# Designing a minibinder for an NTF2 family protein

Our target is a nuclear transport factor 2 family protein from Amycolatopsis.

Target sequence: MSAESARWAIQDLIMTYAARIDAGDLAGVGELFREGTLHSGGGRSGREAVENWFRDILIIHPDGTPRTRHVTTNVRIAPGEDTASAHSYFTVFQAAEDFPLQPIAAGHYDDRFVRRGGEWLFAERTPVLQLTGDLTRHLRMDVVRAAGAGR

Starting binder: MDLYQYLKSFENIEEVIEFAKELVEELKNNKKLQNFYDMFKSMYDFFKGFKEKEKDKDGYKKYLGYFPPF

Folding the sequences together gives this model.
């Protein structure tokens, strides 16, 4: 596979992650990590673990989505033959009832990819949260409060 | 206050480690919150190891964003 073809496939993976989360398709997010690990709050490896992690941490609103837009920018991709890496910024916007459209989080992703059976997949994704707005309509704070952590 | 802001409010790495340790102990027998136990266990292990290896006592702060779910 050419380096140009790998770059487009990898960019599709990066965009697909954001699109699936914003659609509430958490099983589809897990599918992206069937051969990999999401390093969000520690490592979650494989389809089911990643899906279940998101179901535990995200507020899903009545329309079946988190009501977010994950906007990925400043994407830099370094393709290899059967592995690749990327670095990108994320900005998450959200709108909900009595919650006007606003940015709620920003940070970056450190990514590694593998090619398996002619298909590119996430090997690792490490989200690093750097800037926050109001996360109360996006993350389940009562679970953190029940554990004595959330304030 | 979300987890990230709460972690940033601590004055030193020892407070971060103690917070994570307390949550690991509180959650270790809670099957319903296993994903959160795993998160705090990862946090405890990371910062404990960081404290033992790192000479810059404020260097841990750049890693606080690794642990809140995102």
């Amino acid at each position: 596979m050419s380096a140009e073809s790998a770059r487009w496939a990898i960019q599709d993976l990066i965009m697909t992650y954001a699109a699936r989360i914003d659609a509430g398709d958490l099983a589809g997010v897990g599918e992206l990590f069937r051969e990999g690990t999401l390093h969000s709050g520690g490592g979650r490896s494989g389809r089911e673990a990643v899906e279940n992690w998101f179901r535990d941490i995200l507020i899903i609103h009545p329309d079946g989505t988190p009501r977010t837009r994950h906007v990925t920018t400043n994407v830099r991709i370094a393709p290899g033959e059967d592995t690749a890496s990327a670095h990108s910024y994320f900005t998450v916007f959200q709108a909900a009832e009595d919650f006007p459209l606003q940015p709620i989080a920003a940070g970056h992703y450190d990514d590694r990819f593998v090619r398996r059976g002619g298909e590119w997949l996430f090997a690792e994704r490490t989200p690093v949260l750097q800037l926050t707005g109001d996360l109360t309509r996006h993350l389940r704070m009562d679970v953190v409060r029940a554990a004595g952590a959330g304030r | 206050m979300d987890l990230y802001q709460y972690l940033k409010s601590f004055e030193n790495i020892e407070e971060v480690i103690e917070f994570a340790k307390e949550l690991v102990e509180e959650l270790k027998n809670n099957k319903k919150l296993q994903n959160f136990y795993d998160m705090f266990k990862s946090m405890y292990d990371f910062f404990k190891g960081f404290k033992e290896k790192e000479k810059d006592k404020d260097g841990y702060k750049k890693y606080l964003g690794y642990f809140p779910p995102f």

Every structure here is computed, and every binding outcome is inferred from those structures, with nothing measured.

Mutant 1. The starting binder is our baseline until a mutant improves on it. Following the mutations Phe36 to Trp, Phe40 to Ser and Tyr66 to Asn, predicted binding is greatly reduced. In the baseline, Phe36 rests against target Ile57 and Val143, Tyr66 lies on target Thr126 and Val128, and Phe40 has no steady partner. The mutant cannot be placed reliably on the target, and we cannot tell which mutation is responsible.

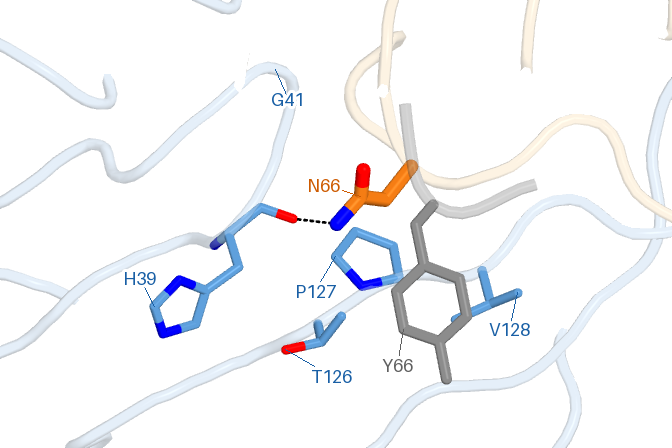
Tyr66 to Asn, with the old side chain gray, the new one orange, and target residues including Thr126 and Val128 blue. Throughout, dashed lines are the polar contacts of just the one model drawn; only those that persist from model to model count as bonds in the text.

Mutant 2. For Met1 to Glu, predicted affinity falls far below the baseline. Met1 has no consistent contact with the target, yet the mutant loses any dependable binding arrangement. The contacts don't explain this.

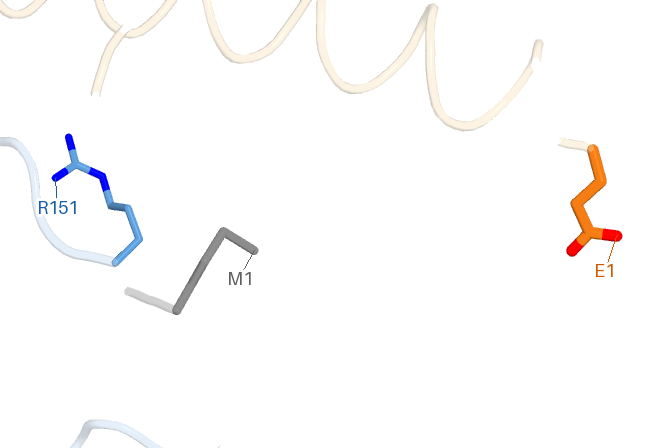
Met1 to Glu, laid onto the baseline pose, with target Arg151.

Mutant 3. With Asn35 to Leu, the prediction is a much looser binder. Asn35, in the binder's third helix, leans on target Trp53 and hydrogen-bonds to target Asp56, while its backbone bonds to target Arg44. Leucine's side chain cannot hydrogen-bond, which may be why the mutant has no well-defined pose.

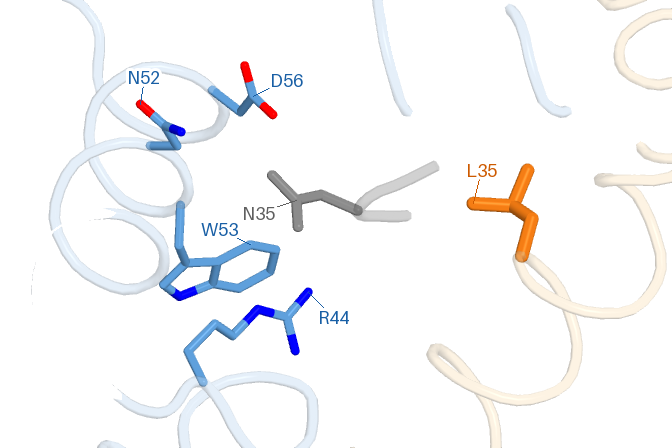
Asn35 to Leu, laid onto the baseline pose, with target Arg44, Trp53 and Asp56.

Mutant 4. Relative to the baseline, Leu23 to Thr with Glu26 to Lys makes the modelled interaction stronger. Both sit in the second helix. Thr23 only grazes target Ala147, where leucine packs, while position 26, previously without a partner, now brushes target Ala147 and Ala149 through Arg151. Binder Leu33 loses target Val143. These light contacts offer no clear explanation, but the pair gives us our new baseline.

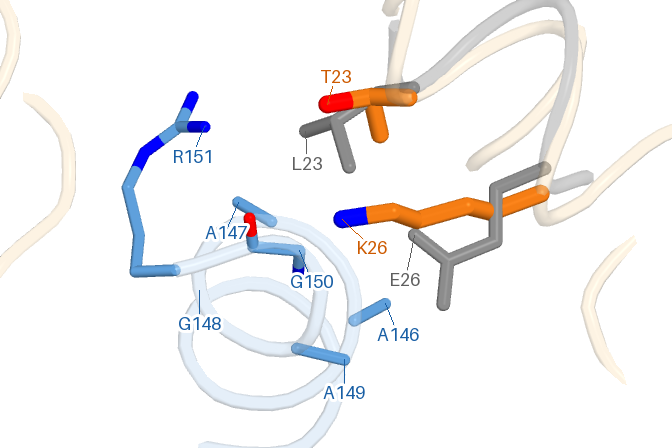
Leu23 to Thr and Glu26 to Lys, with target Ala146 through Arg151.

Mutant 5. Following Thr23 to Met, predicted binding is reduced. Methionine packs more fully against target Ala147, binder Lys26 bonds to that residue's backbone, and binder Leu33 regains target Val143. Elsewhere, binder Tyr4 loses its hydrogen bond to target Gln130. Added contacts evidently need not mean improvement, and we keep Thr23.

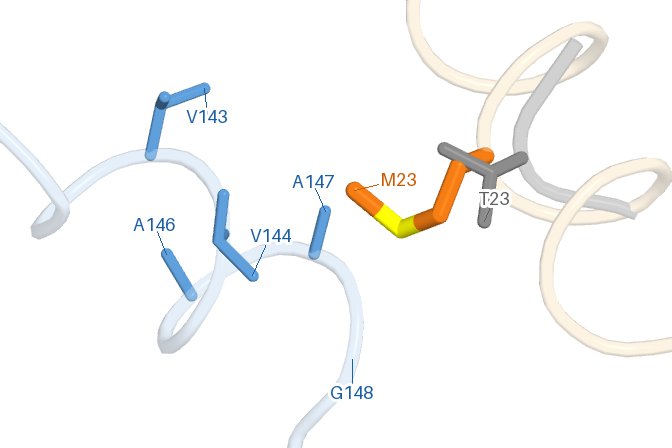
Thr23 to Met, with target Val143, Val144 and Ala147.

Mutant 6. For Asp2 to Gly, Leu3 to Phe and Asn35 to Gly, computed affinity falls sharply. In the baseline, Asp2 meets target Leu135, Leu3 skims target Val144, and Asn35 engages target Arg44, Trp53 and Asp56. No convincing complex emerges afterward. Glycine removes side-chain contacts and can loosen a helix, though these effects aren't separated here.

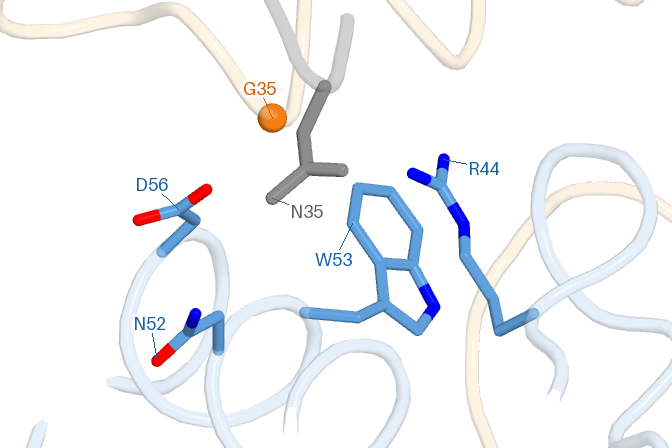
Asn35 to Gly, with target Arg44, Trp53 and Asp56.

Mutant 7. With Phe19 to Glu, Glu22 to Gln and Asn35 to Gln, we expect a far looser binder. Target Arg151 lightly touches binder Phe19 and forms a salt bridge with binder Glu22 in the baseline, whereas the mutant's placement is uncertain. Neutralizing position 22 could contribute, as could lengthening the side chain that bonds to target Asp56.

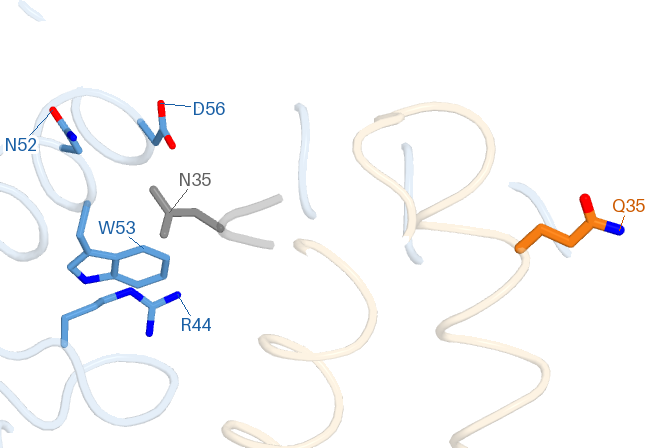
Asn35 to Gln, laid onto the baseline pose, with target Arg44, Trp53 and Asp56.

Mutant 8. Relative to the baseline, Phe19 to Tyr with Ser42 to Asp weakens the predicted interaction. Position 19 trades a glancing contact with target Arg151 for packing against target Ala149, and Asp42 sits more snugly on target Gly42 than serine does. Both mutations add polarity, so the cost of shedding water may outweigh the packing.

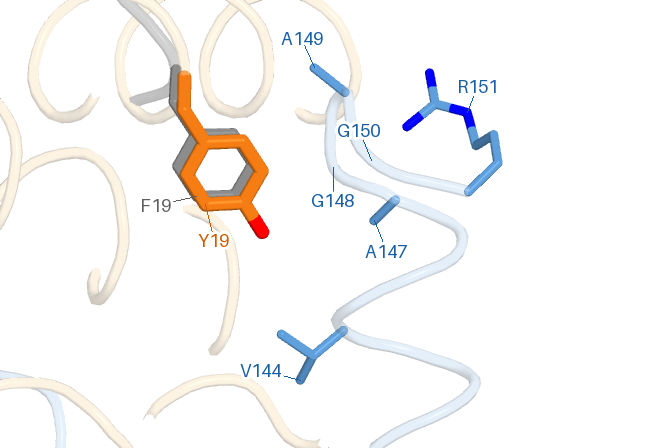
Phe19 to Tyr, with target Val144, Ala149 and Arg151.

Mutant 9. Following Tyr6 to Val, Ser42 to Ala and Gly65 to Phe, modelled binding is greatly reduced. Val6 lacks tyrosine's hydrogen bond to target Arg151, and position 42 still just grazes target Gly42. Phe65 lies against target Leu129 but loses glycine's backbone bond to it. The missing bonds plausibly contribute.

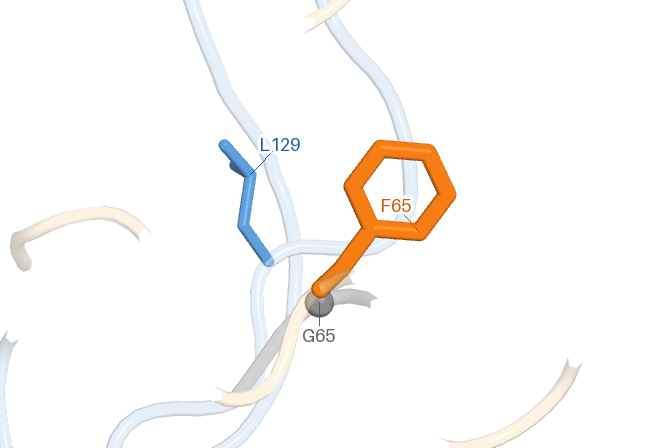
Gly65 to Phe, with target Leu129.

Mutant 10. For Met1 to Glu on this baseline, predicted affinity falls. Methionine's faint contact with target Met141 disappears, although binder Tyr6 and Lys26 gain hydrogen bonds to the target's backbone. So small a loss is an incomplete explanation at best.

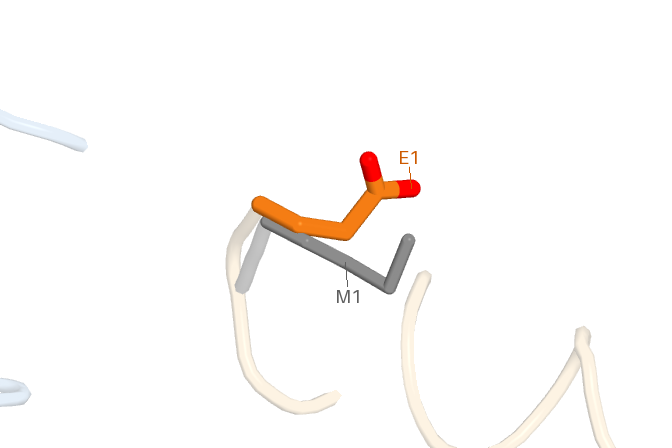
Met1 to Glu, with no target residue near enough to draw.

Mutant 11. With Glu22 to Thr, the binder is predicted to be about on par with the baseline. The salt bridge to target Arg151 goes, and threonine finds no replacement. That bridge seems dispensable, perhaps because water competes for both charges. With no gain, we retain Glu22.

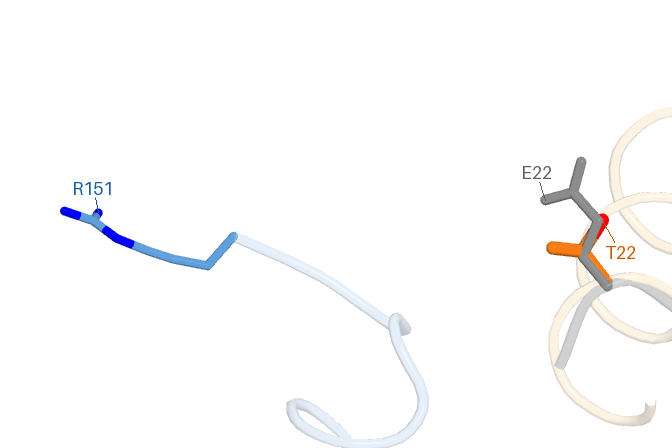
Glu22 to Thr, with target Arg151.

Mutant 12. Relative to the baseline, Tyr66 to Ser makes the computed interaction much weaker. From the fourth helix, tyrosine covers Thr126 and Val128 on a target strand, and with serine there is no trustworthy pose. Serine is probably too small to cover that surface, a reading that also fits the earlier asparagine.

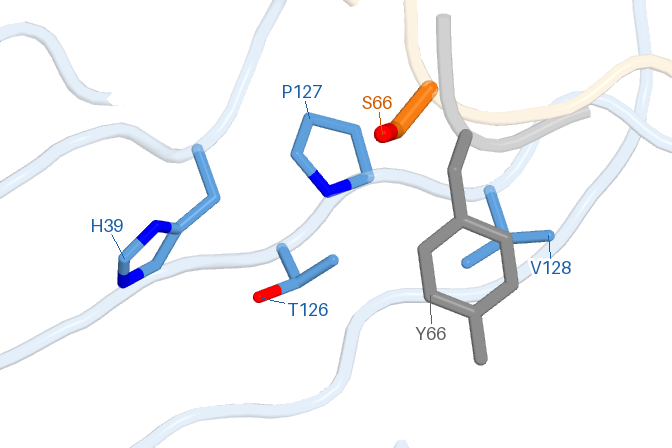
Tyr66 to Ser, with target His39, Thr126 and Val128.

Mutant 13. Following Gly65 to Phe alone, predicted binding drops steeply. This time the backbone bond to target Leu129 survives, and the ring adds packing there. However, binder Tyr4 loses target Gln130 and Thr132. Both Phe65 mutants rearrange Tyr4's contacts, suggesting that bulk here shifts how the binder sits.

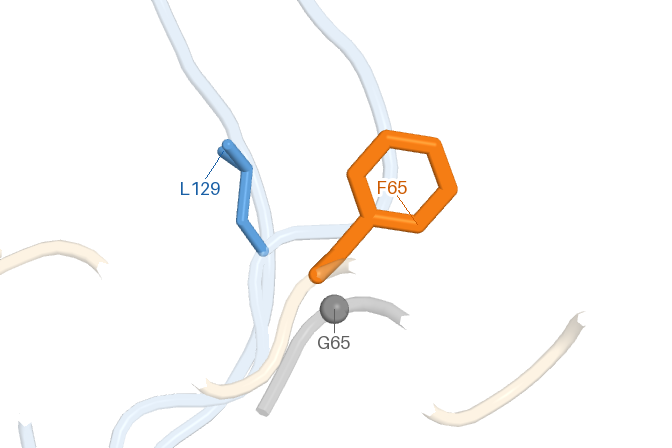
Gly65 to Phe, with target Leu129.

Mutant 14. For Thr23 to Met, Asn35 to Ser and Pro68 to Phe, predicted affinity rises. Met23 extends threonine's light touch into packing with target Val144, Ala147 and Ala149. Ser35 preserves asparagine's contacts, including the bond to target Asp56. Where Pro68 skims target Gly41 and Leu129, Phe68 nestles against target Ile57 and Leu139, its backbone bonding to target Ser40. That hydrophobic packing is an attractive explanation, since Met23 alone fares worse, but no mutant isolates it. All three mutations enter the baseline.

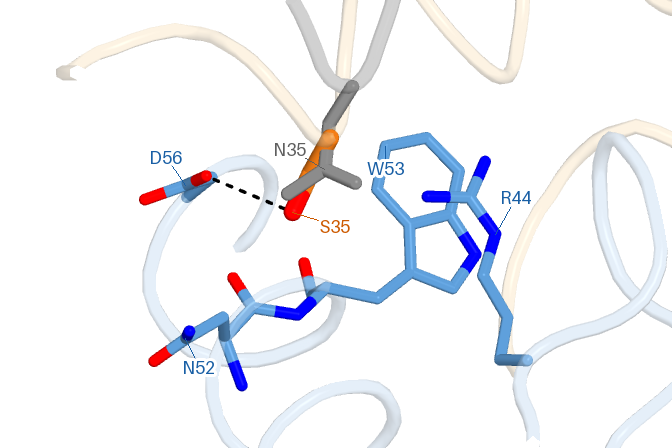
Asn35 to Ser, with target Arg44, Trp53 and Asp56.

Mutant 15. With Leu33 to Tyr, the prediction is a tighter binder. This loop position keeps target Val143 and now also reaches target Ala146, while binder Met1 and Tyr6 gain packing with target Met141 and Val144, respectively. The larger ring probably covers this nonpolar patch of helix better. Tyr33 joins the baseline.

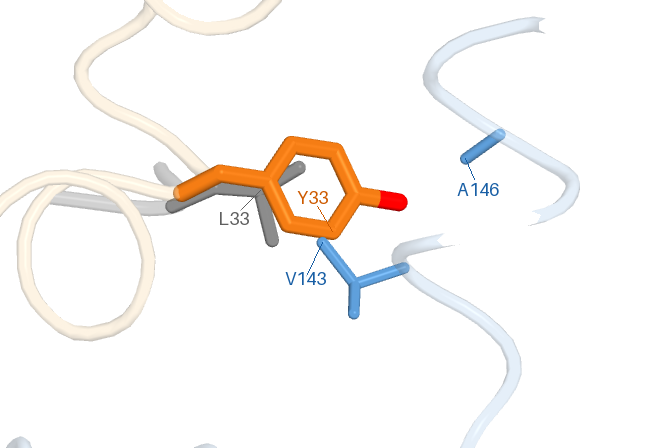
Leu33 to Tyr, with target Val143 and Ala146.

Mutant 16. Relative to the baseline, Met1 to Ile, Asp2 to Tyr and Gln5 to Leu make the modelled interaction far weaker. Tyr2 removes a negative charge near target Asp134 and hydrogen-bonds to it and to target Thr136. But Ile1 scarcely reaches target Met141, and position 5 merely swaps one faint contact for another. Binder Tyr4 loses target Leu135, and binder Tyr6 loses target Met141 and Val144. The lost packing may outweigh the new bonds.

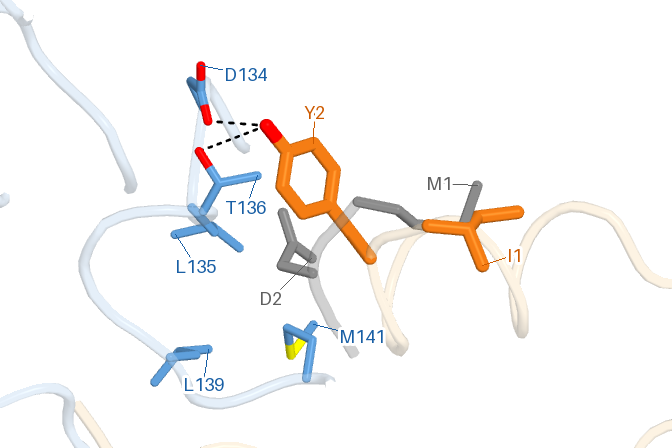
Met1 to Ile and Asp2 to Tyr, with target Asp134, Thr136 and Met141.

Mutant 17. Following Met1 to Glu on the current baseline, predicted binding is essentially unaltered. Glutamate lies against target Met141 as methionine does, though binder Tyr6 loses target Val144 and binder Glu15 loses its salt bridge to target Arg151. Perhaps the improved interface now tolerates a previously costly mutation. We keep Met1.

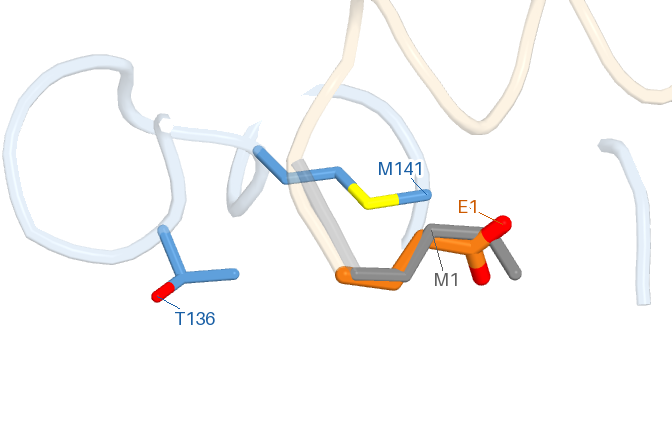
Met1 to Glu, with target Thr136 and Met141.

Our best design is mutant 15, with a confidently modelled interface and far better predicted binding than the start. It carries Leu23 to Met, Glu26 to Lys, Leu33 to Tyr, Asn35 to Ser and Pro68 to Phe.

Final binder: MDLYQYLKSFENIEEVIEFAKEMVEKLKNNKKYQSFYDMFKSMYDFFKGFKEKEKDKDGYKKYLGYFFPF

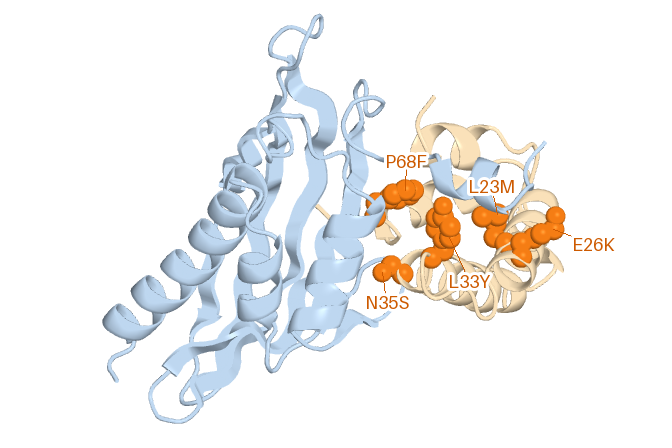
The final complex, with the target pale blue, the binder pale orange, and side chains that differ from the start as orange spheres.

So what does this target want? The predictions favor aromatic side chains on its nonpolar surfaces. Single mutations support binder Tyr66 on target Thr126 and Val128, and binder Tyr33 on target Val143 and Ala146. The evidence is less direct for binder Phe68 on target Ile57 and Leu139, and for binder Met23 and Lys26 along the target's C-terminal stretch. Binder Tyr4, Tyr6, Phe36 and Phe70 also pack across the interface, though none is tested alone.

At binder position 35, the predictions favor a compact hydrogen-bonding side chain, serine or asparagine, facing target Asp56. At position 65 they favor glycine, its backbone paired with target Leu129. They disfavor phenylalanine there, leucine at 35, a small residue at 66, and, more tentatively, trading the packing around the binder's first helix for extra hydrogen bonds.